The surface that the binder covered on its target, a PilZ domain-containing protein, was a stretch of β-strands and adjoining loops, with exposed methionines and tryptophans lying among charged side chains. The binder was a 120-residue nanobody, numbered here sequentially rather than by an antibody scheme. All structures and binding outcomes were computed predictions, and none was measured.

Target sequence: MTHNCSKEHDRELERHIINGDVDVYDSLRDMYVGRLVNIHTQGLMVMGDLSLEEDRLYTLDLHLPEPVNDQMVIHLGVDCLWTREADLAGKYWIGFSIIDASSQALQSIQALVERLGESY

Starting nanobody: QVQLQESGGGLVQAGGSLRLSCAASGSTSSIIAMGWYRQAPGKEREFVAGITYNGSTFYADSVKGRFTISRDNDTVYLQMNSLKPEDTAVYYCAAVVLASSIDEGPINYWGQGTQVTVSS

A model of the two together, with the target as the first chain:
Amino acid sequence: MTHNCSKEHDRELERHIINGDVDVYDSLRDMYVGRLVNIHTQGLMVMGDLSLEEDRLYTLDLHLPEPVNDQMVIHLGVDCLWTREADLAGKYWIGFSIIDASSQALQSIQALVERLGESY
Amino acid sequence: QVQLQESGGGLVQAGGSLRLSCAASGSTSSIIAMGWYRQAPGKEREFVAGITYNGSTFYADSVKGRFTISRDNDTVYLQMNSLKPEDTAVYYCAAVVLASSIDEGPINYWGQGTQVTVSS
């Protein structure tokens, strides 16, 4: 199998292959929080329809559109650092600090960050 | 410091189309989303459409199916089809920029606005 350098394309193909959004759920309440905006090993940002309480702990499930390290879901314990209303339409930006993650979850985050190439 | 330059506004008859453009310049590396808002005389500014840099799009219900937002690097476009007199407003481009600290929410930057007038 040739590796996929024909379009050239190395890191750019990773961005185009990531189809669909990562959906984020509050695992305790089985409630949709929003779509992932960015992630790194220390934190993440979500855009969603609901505000969350700042300085409160949450347990999040990140549902991946395709497997990363043989996992379709990343489980995280997080602290909600801030919420910011997006001005209208009932949308919110929500920032979290990651405070509890297994070593496999952290490895999956790192692989996801490398695959997306655009986490800030 | 992000500067936003809008273009493409004007006068158009009902049922017509316009395409708005907004180019971001300056310190653009921390932009995570761009979008369009509008304000009609005597009304509050309302969200129209937004796009995150990972490609997720969002629309106000009043424009779904008629407007399409897209992005090429730091330029966003709003294709407005099937325009109605109710779409008459000043349209503002906005950019959402990450703060330097994870503890701070994002900062919005705004353009000067471009007038769209839809005659019946």

At the start, the binder's I32, A33, V96 and P106 gathered over target M45 and W93, while its CDR3 backbone hydrogen-bonded to target W82 and R84. Framework residues Y37 and F47 rested on target D87 and L88. Each design made two replacements in the incumbent, the best design so far, so their separate effects could only be inferred.

E104W with G105Y was predicted to weaken binding. Binder E104 had made a backbone hydrogen bond to target W82, and G105 had grazed target W82 and R84. The new design could not be placed reliably on the target, leaving no contacts to explain the result. The starting nanobody remained the incumbent.

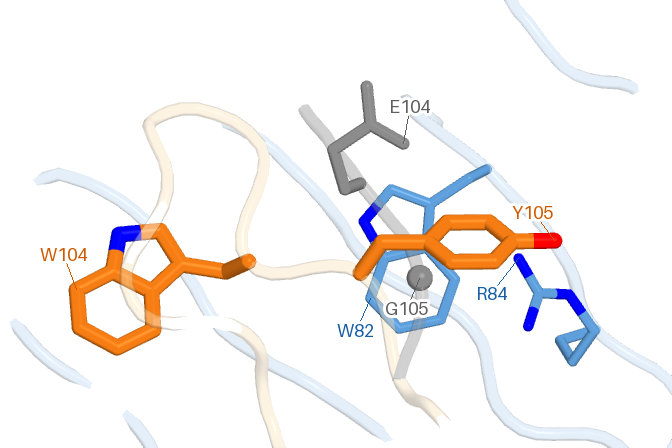
E104W and G105Y are laid onto the earlier pose beside target W82 and R84, with old side chains gray, new ones orange and target residues blue. In every panel, a dashed line is a polar contact in that particular model; the text goes by what most predictions agree on, which may be fewer bonds.

S30R with G105P improved predicted binding and became the incumbent. Proline settled against target W82 and R84, which glycine had only brushed, although binder E104 lost its backbone hydrogen bond. Proline restricts a loop and sits well on aromatic rings, making it the likelier contributor. R30, replacing a serine with no steady contact, came near the like charge of target R15.

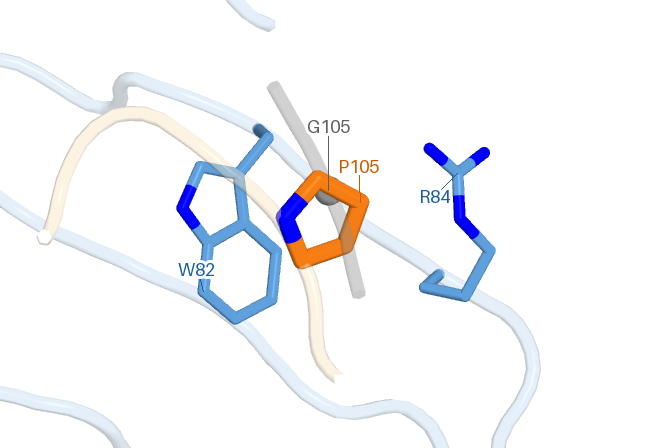
G105P is shown with target W82 and R84.

N54D with D103S gave a binder predicted to be tighter, and both were kept. Where asparagine had skimmed the surface, D54 formed a salt bridge with target R35, a plausible source of the gain. Binder position 103 stayed at the fringe of target L81 and W82. Binder Y53 also gained contact with target V37 and a hydrogen bond to the backbone of target L36.

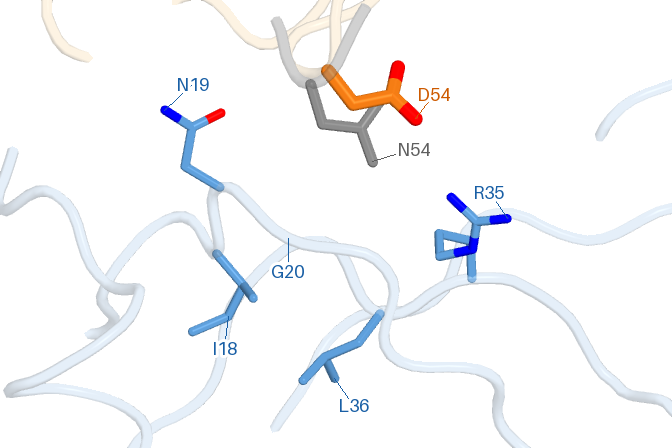
N54D is shown with target I18, N19, G20, R35 and L36.

The computed effect of Y53F with L98P was to strengthen binding, and this design took over. Without its hydroxyl, binder residue 53 gave up the hydrogen bond but lay against target R35 and L36 as well as I17 and V37. P98 kept only target M45 of leucine's partners, losing I17 and Y120. A better-seated ring or a stiffer CDR3 may have outweighed those losses.

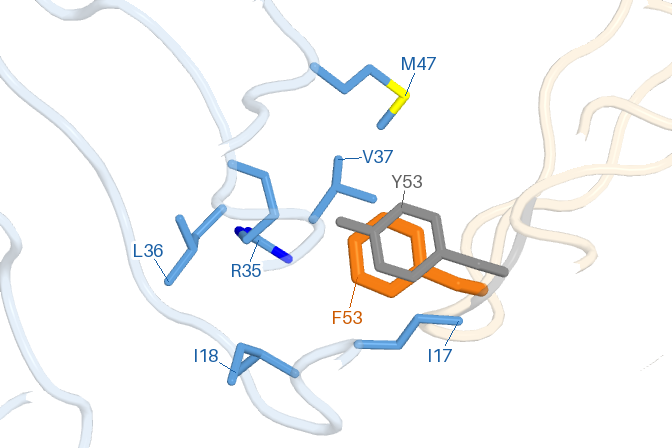
Y53F is shown among target I17, R35, L36, V37 and M47.

E104M with P105L brought a predicted loss of affinity and was dropped. Binder E104 had by then regained its backbone hydrogen bond to target W82, whereas methionine hardly reached that residue. Leucine still contacted target W82 and R84, so the cost may have lain in the missing bond or in losing proline's constraint.

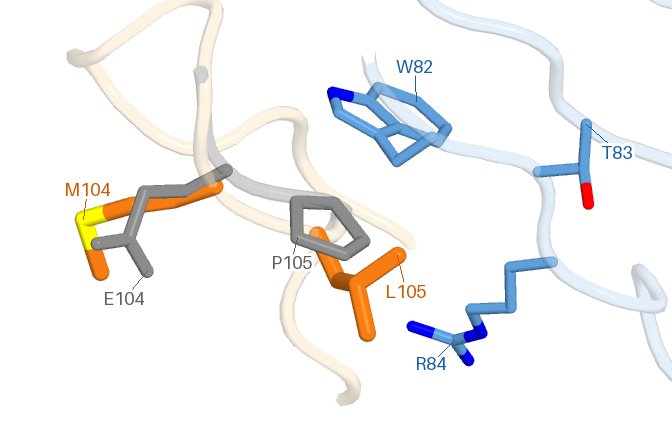
E104M and P105L are shown beside target W82, T83 and R84.

S101T with P105Y made predicted binding much weaker, and the incumbent stood. Threonine lost serine's faint contact with target R15, while tyrosine retained proline's partners, target W82 and R84. Binder A99 also lost its backbone hydrogen bond to target R15, suggesting that CDR3 had shifted.

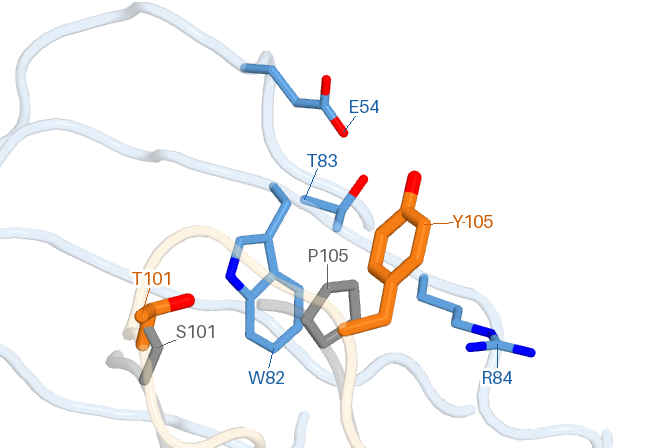
S101T and P105Y are shown with target E54, W82, T83 and R84.

I32L with P105L greatly weakened modelled binding and was discarded. L32 kept target I17 and W93 but exchanged V37 for M45, and L105 still met target W82 and R84. Binder V96 and P98 came away from target W93 and M45, respectively. The drop exceeded that of the earlier P105L design, hinting that side-chain branching at binder position 32 mattered.

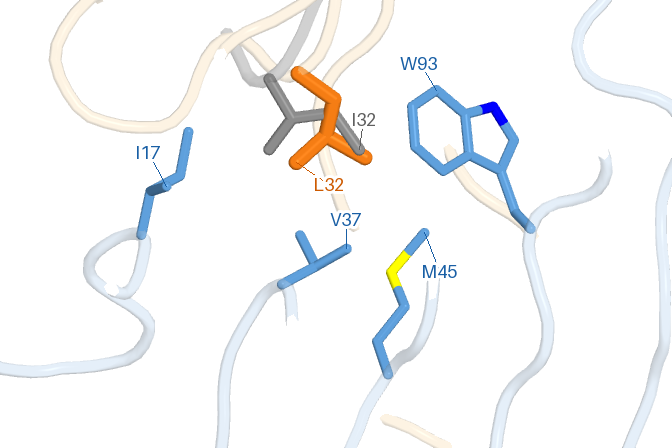
I32L is shown among target I17, V37, M45 and W93.

Relative to the incumbent, F53M with P105W sharply reduced predicted binding, and neither was kept. Phenylalanine had spanned target I17, R35, L36 and V37, but methionine reached only I17. A flexible chain probably covered this patch less well than a flat ring. W105 preserved the contacts with target W82 and R84 but could not restrain the backbone as proline did.

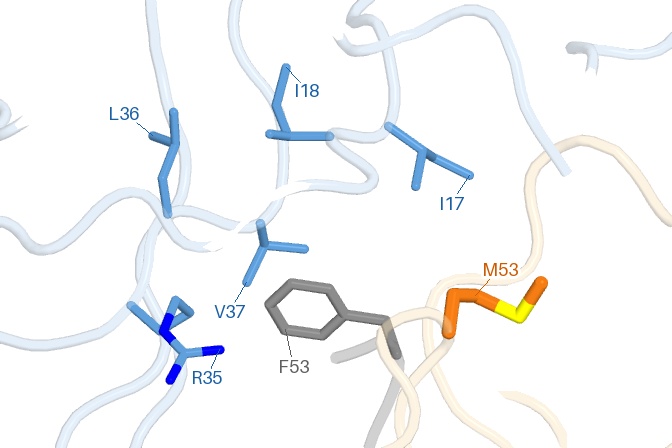
F53M is shown with target I17, I18, R35, L36 and V37.

F53L with D54W gave a binder expected to be looser, so the incumbent stayed. Leucine likewise held only target I17. Tryptophan lay against target R35, V37 and M47 but sacrificed the salt bridge to R35. Its added bulk apparently did not repay the loss of both the charge pair and the neighbouring phenyl ring.

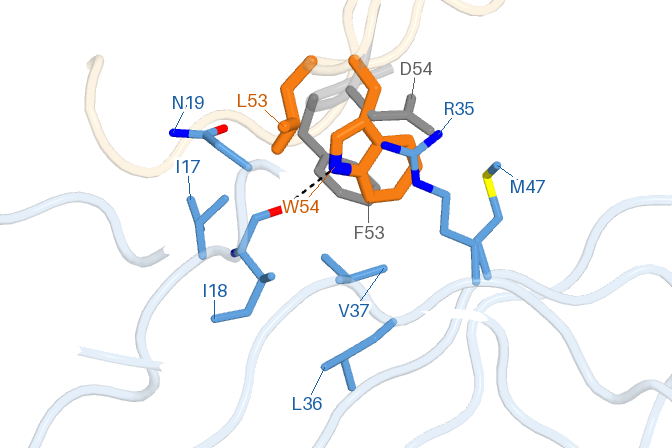
F53L and D54W are shown with target I17, R35, V37 and M47.

The predicted effect of T52N with P105I was to weaken binding, and the pair was set aside. Asparagine contacted target M47 as threonine had. Isoleucine kept target W82 but lost R84, and binder P106 left target W93. A β-branched residue may have distorted the turn formed by the two prolines.

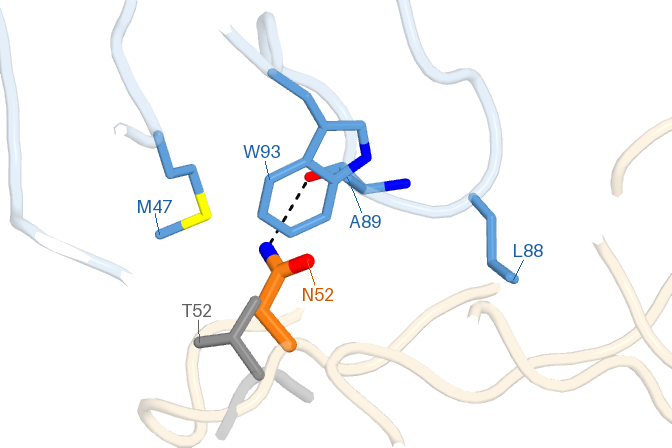
T52N is shown with target M47, L88, A89 and W93.

For F53Y with S103L, the prediction was a large loss of affinity, and the design was rejected. Tyrosine recovered its hydrogen bond to the backbone of target L36 but left target I17 and R35, and binder D54 lost its salt bridge. L103 engaged more than serine had, contacting target L81 and S97 and bonding through its backbone to target W82, yet binder I102 lost target L81. The new contacts seem to have displaced more useful ones.

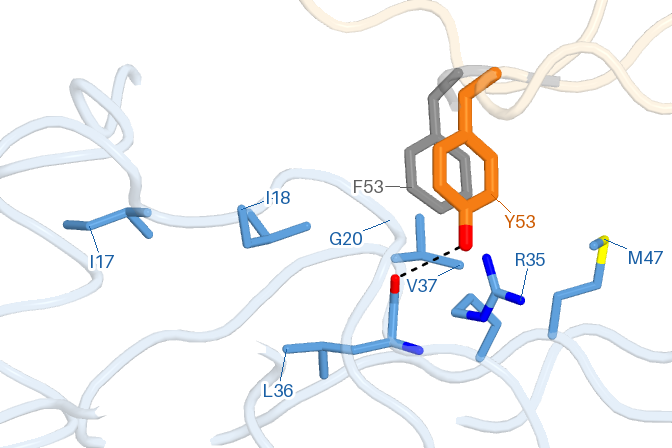
F53Y is shown among target I17, R35, L36, V37 and M47.

A99D with P106D made computed binding far weaker, and neither was carried forward. D99 lost alanine's backbone hydrogen bond to target R15. Binder P106 had rested on target W82 and W93, whereas aspartate merely grazed target R84. A carboxylate is costly to strip of water and probably suited those tryptophans poorly, and neither new acid formed a salt bridge with the nearby arginines.

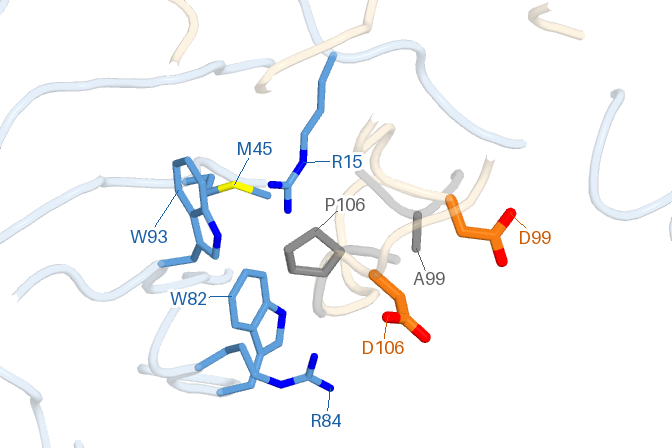
A99D and P106D are shown with target R15, M45, W82, R84 and W93.

S103R with N108T was predicted to strengthen binding and became the incumbent. Arginine leaned on target L81, which serine had scarcely reached, and binder I102 gained target Q42. Binder residue 108 had no stable contact before or after. Arginine's long aliphatic stem may have helped, although these small changes explained the gain only in part.

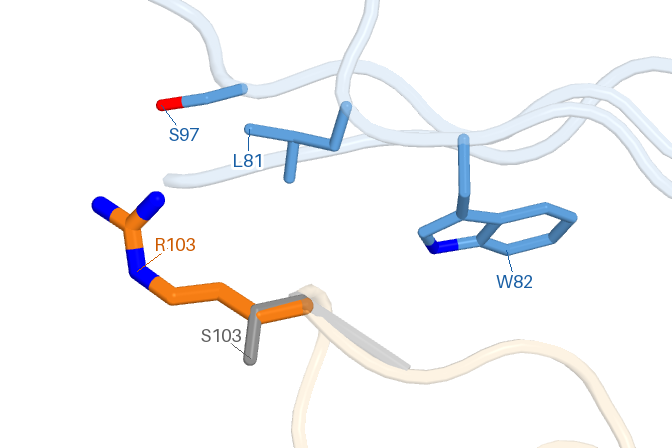
S103R is shown beside target L81, W82 and S97.

Compared with that incumbent, I31M with I102N greatly reduced predicted binding and was dropped. Either residue at binder position 31 only brushed target I17. N102 kept the backbone hydrogen bond to target W82 and the contact with target R15, but lost target H40, Q42 and L81. This suggested that the site needed a hydrophobic side chain as well as the backbone bond.

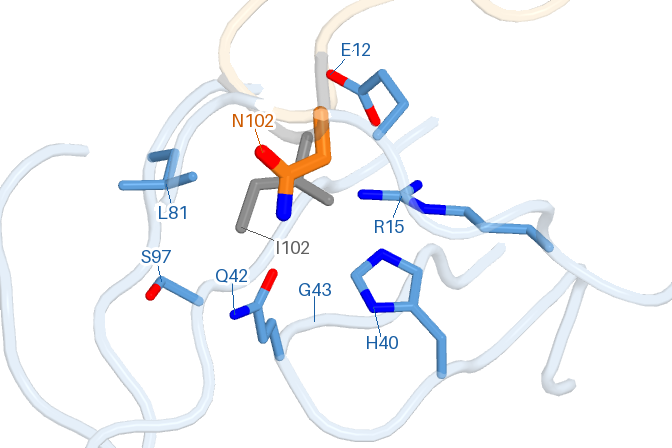
I102N is shown among target R15, H40, Q42 and L81.

M34R with E104Y produced a binder modelled as tighter, and both were adopted. Their own contacts did not explain why: binder residue 34 still had no steady partner, and Y104 made the same backbone hydrogen bond to target W82 as glutamate. The benefit may have been indirect, since binder S29 gained target Y120, binder R30 formed a salt bridge with target E14, and binder S101 hydrogen-bonded to target E12.

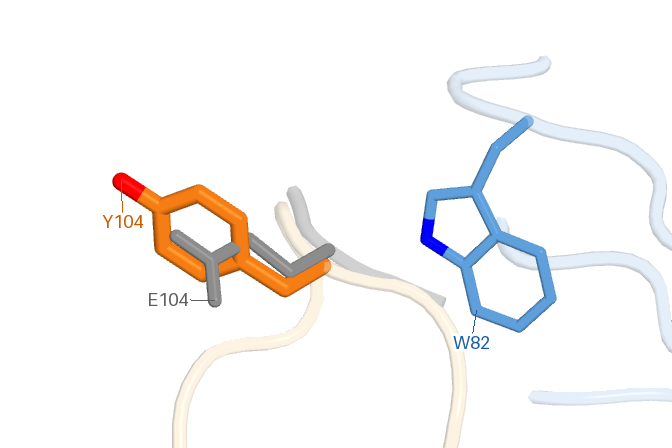
E104Y is shown beside target W82.

What P98L with R103E did to predicted binding was weaken it, leaving the incumbent in place. Leucine added target I17 and N38 to proline's contact with M45. Glutamate only skirted target L81 and W82, much as arginine did in this incumbent. However, binder S29 and R30 lost target Y120, and binder S101 lost its bond to target E12. A looser loop or the reversed charge could have been responsible.

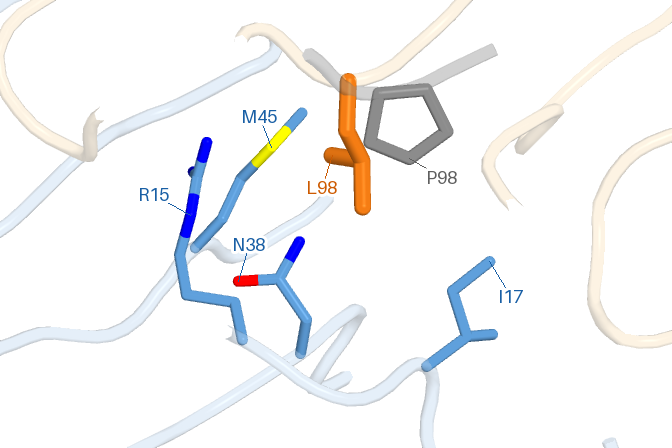
P98L is shown with target R15, I17, N38 and M45.

The best design overall was therefore the one that introduced M34R and E104Y, and it was predicted to bind far better than the start. Relative to the starting nanobody, it also carried S30R, Y53F, N54D, L98P, D103R, G105P and N108T.

Final sequence: QVQLQESGGGLVQAGGSLRLSCAASGSTSRIIARGWYRQAPGKEREFVAGITFDGSTFYADSVKGRFTISRDNDTVYLQMNSLKPEDTAVYYCAAVVPASSIRYPPITYWGQGTQVTVSS

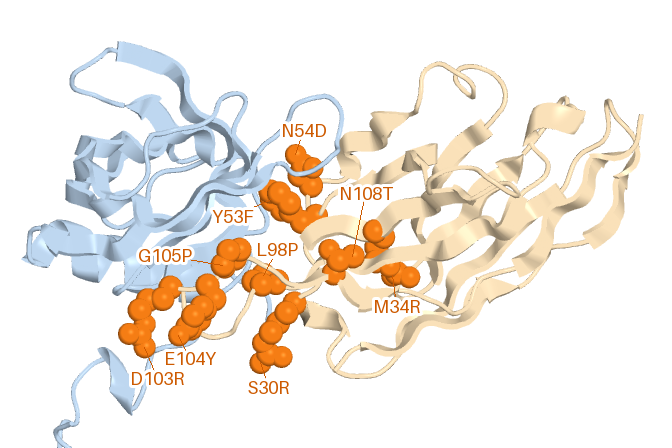
The whole final complex is shown with the target pale blue, the binder pale orange and the side chains that differ from the start as orange spheres.

Against this target, the predictions favored compact hydrophobic residues over target M45, W82 and W93, supplied by binder I32, A33, V96 and prolines at 98, 105 and 106. They favored a hydrophobic residue at binder 102 against target R15 and L81, along with CDR3 backbone hydrogen bonds to target E12, R15 and W82. In CDR2, they preferred phenylalanine at 53 on target I17, L36 and V37, next to an aspartate at 54 paired with target R35. At the rim, they accommodated arginine at binder 30 and 103 and tyrosine at 104.

The changes to avoid, each seen only as part of a pair, were larger residues in place of binder P98 or P105, a polar residue at 102, acids at 99 and 106, methionine, leucine or tyrosine at 53, and loss of the acid at 54. Extra contacts at a replaced residue often went with poorer predicted binding when other parts of the binder lost their hold.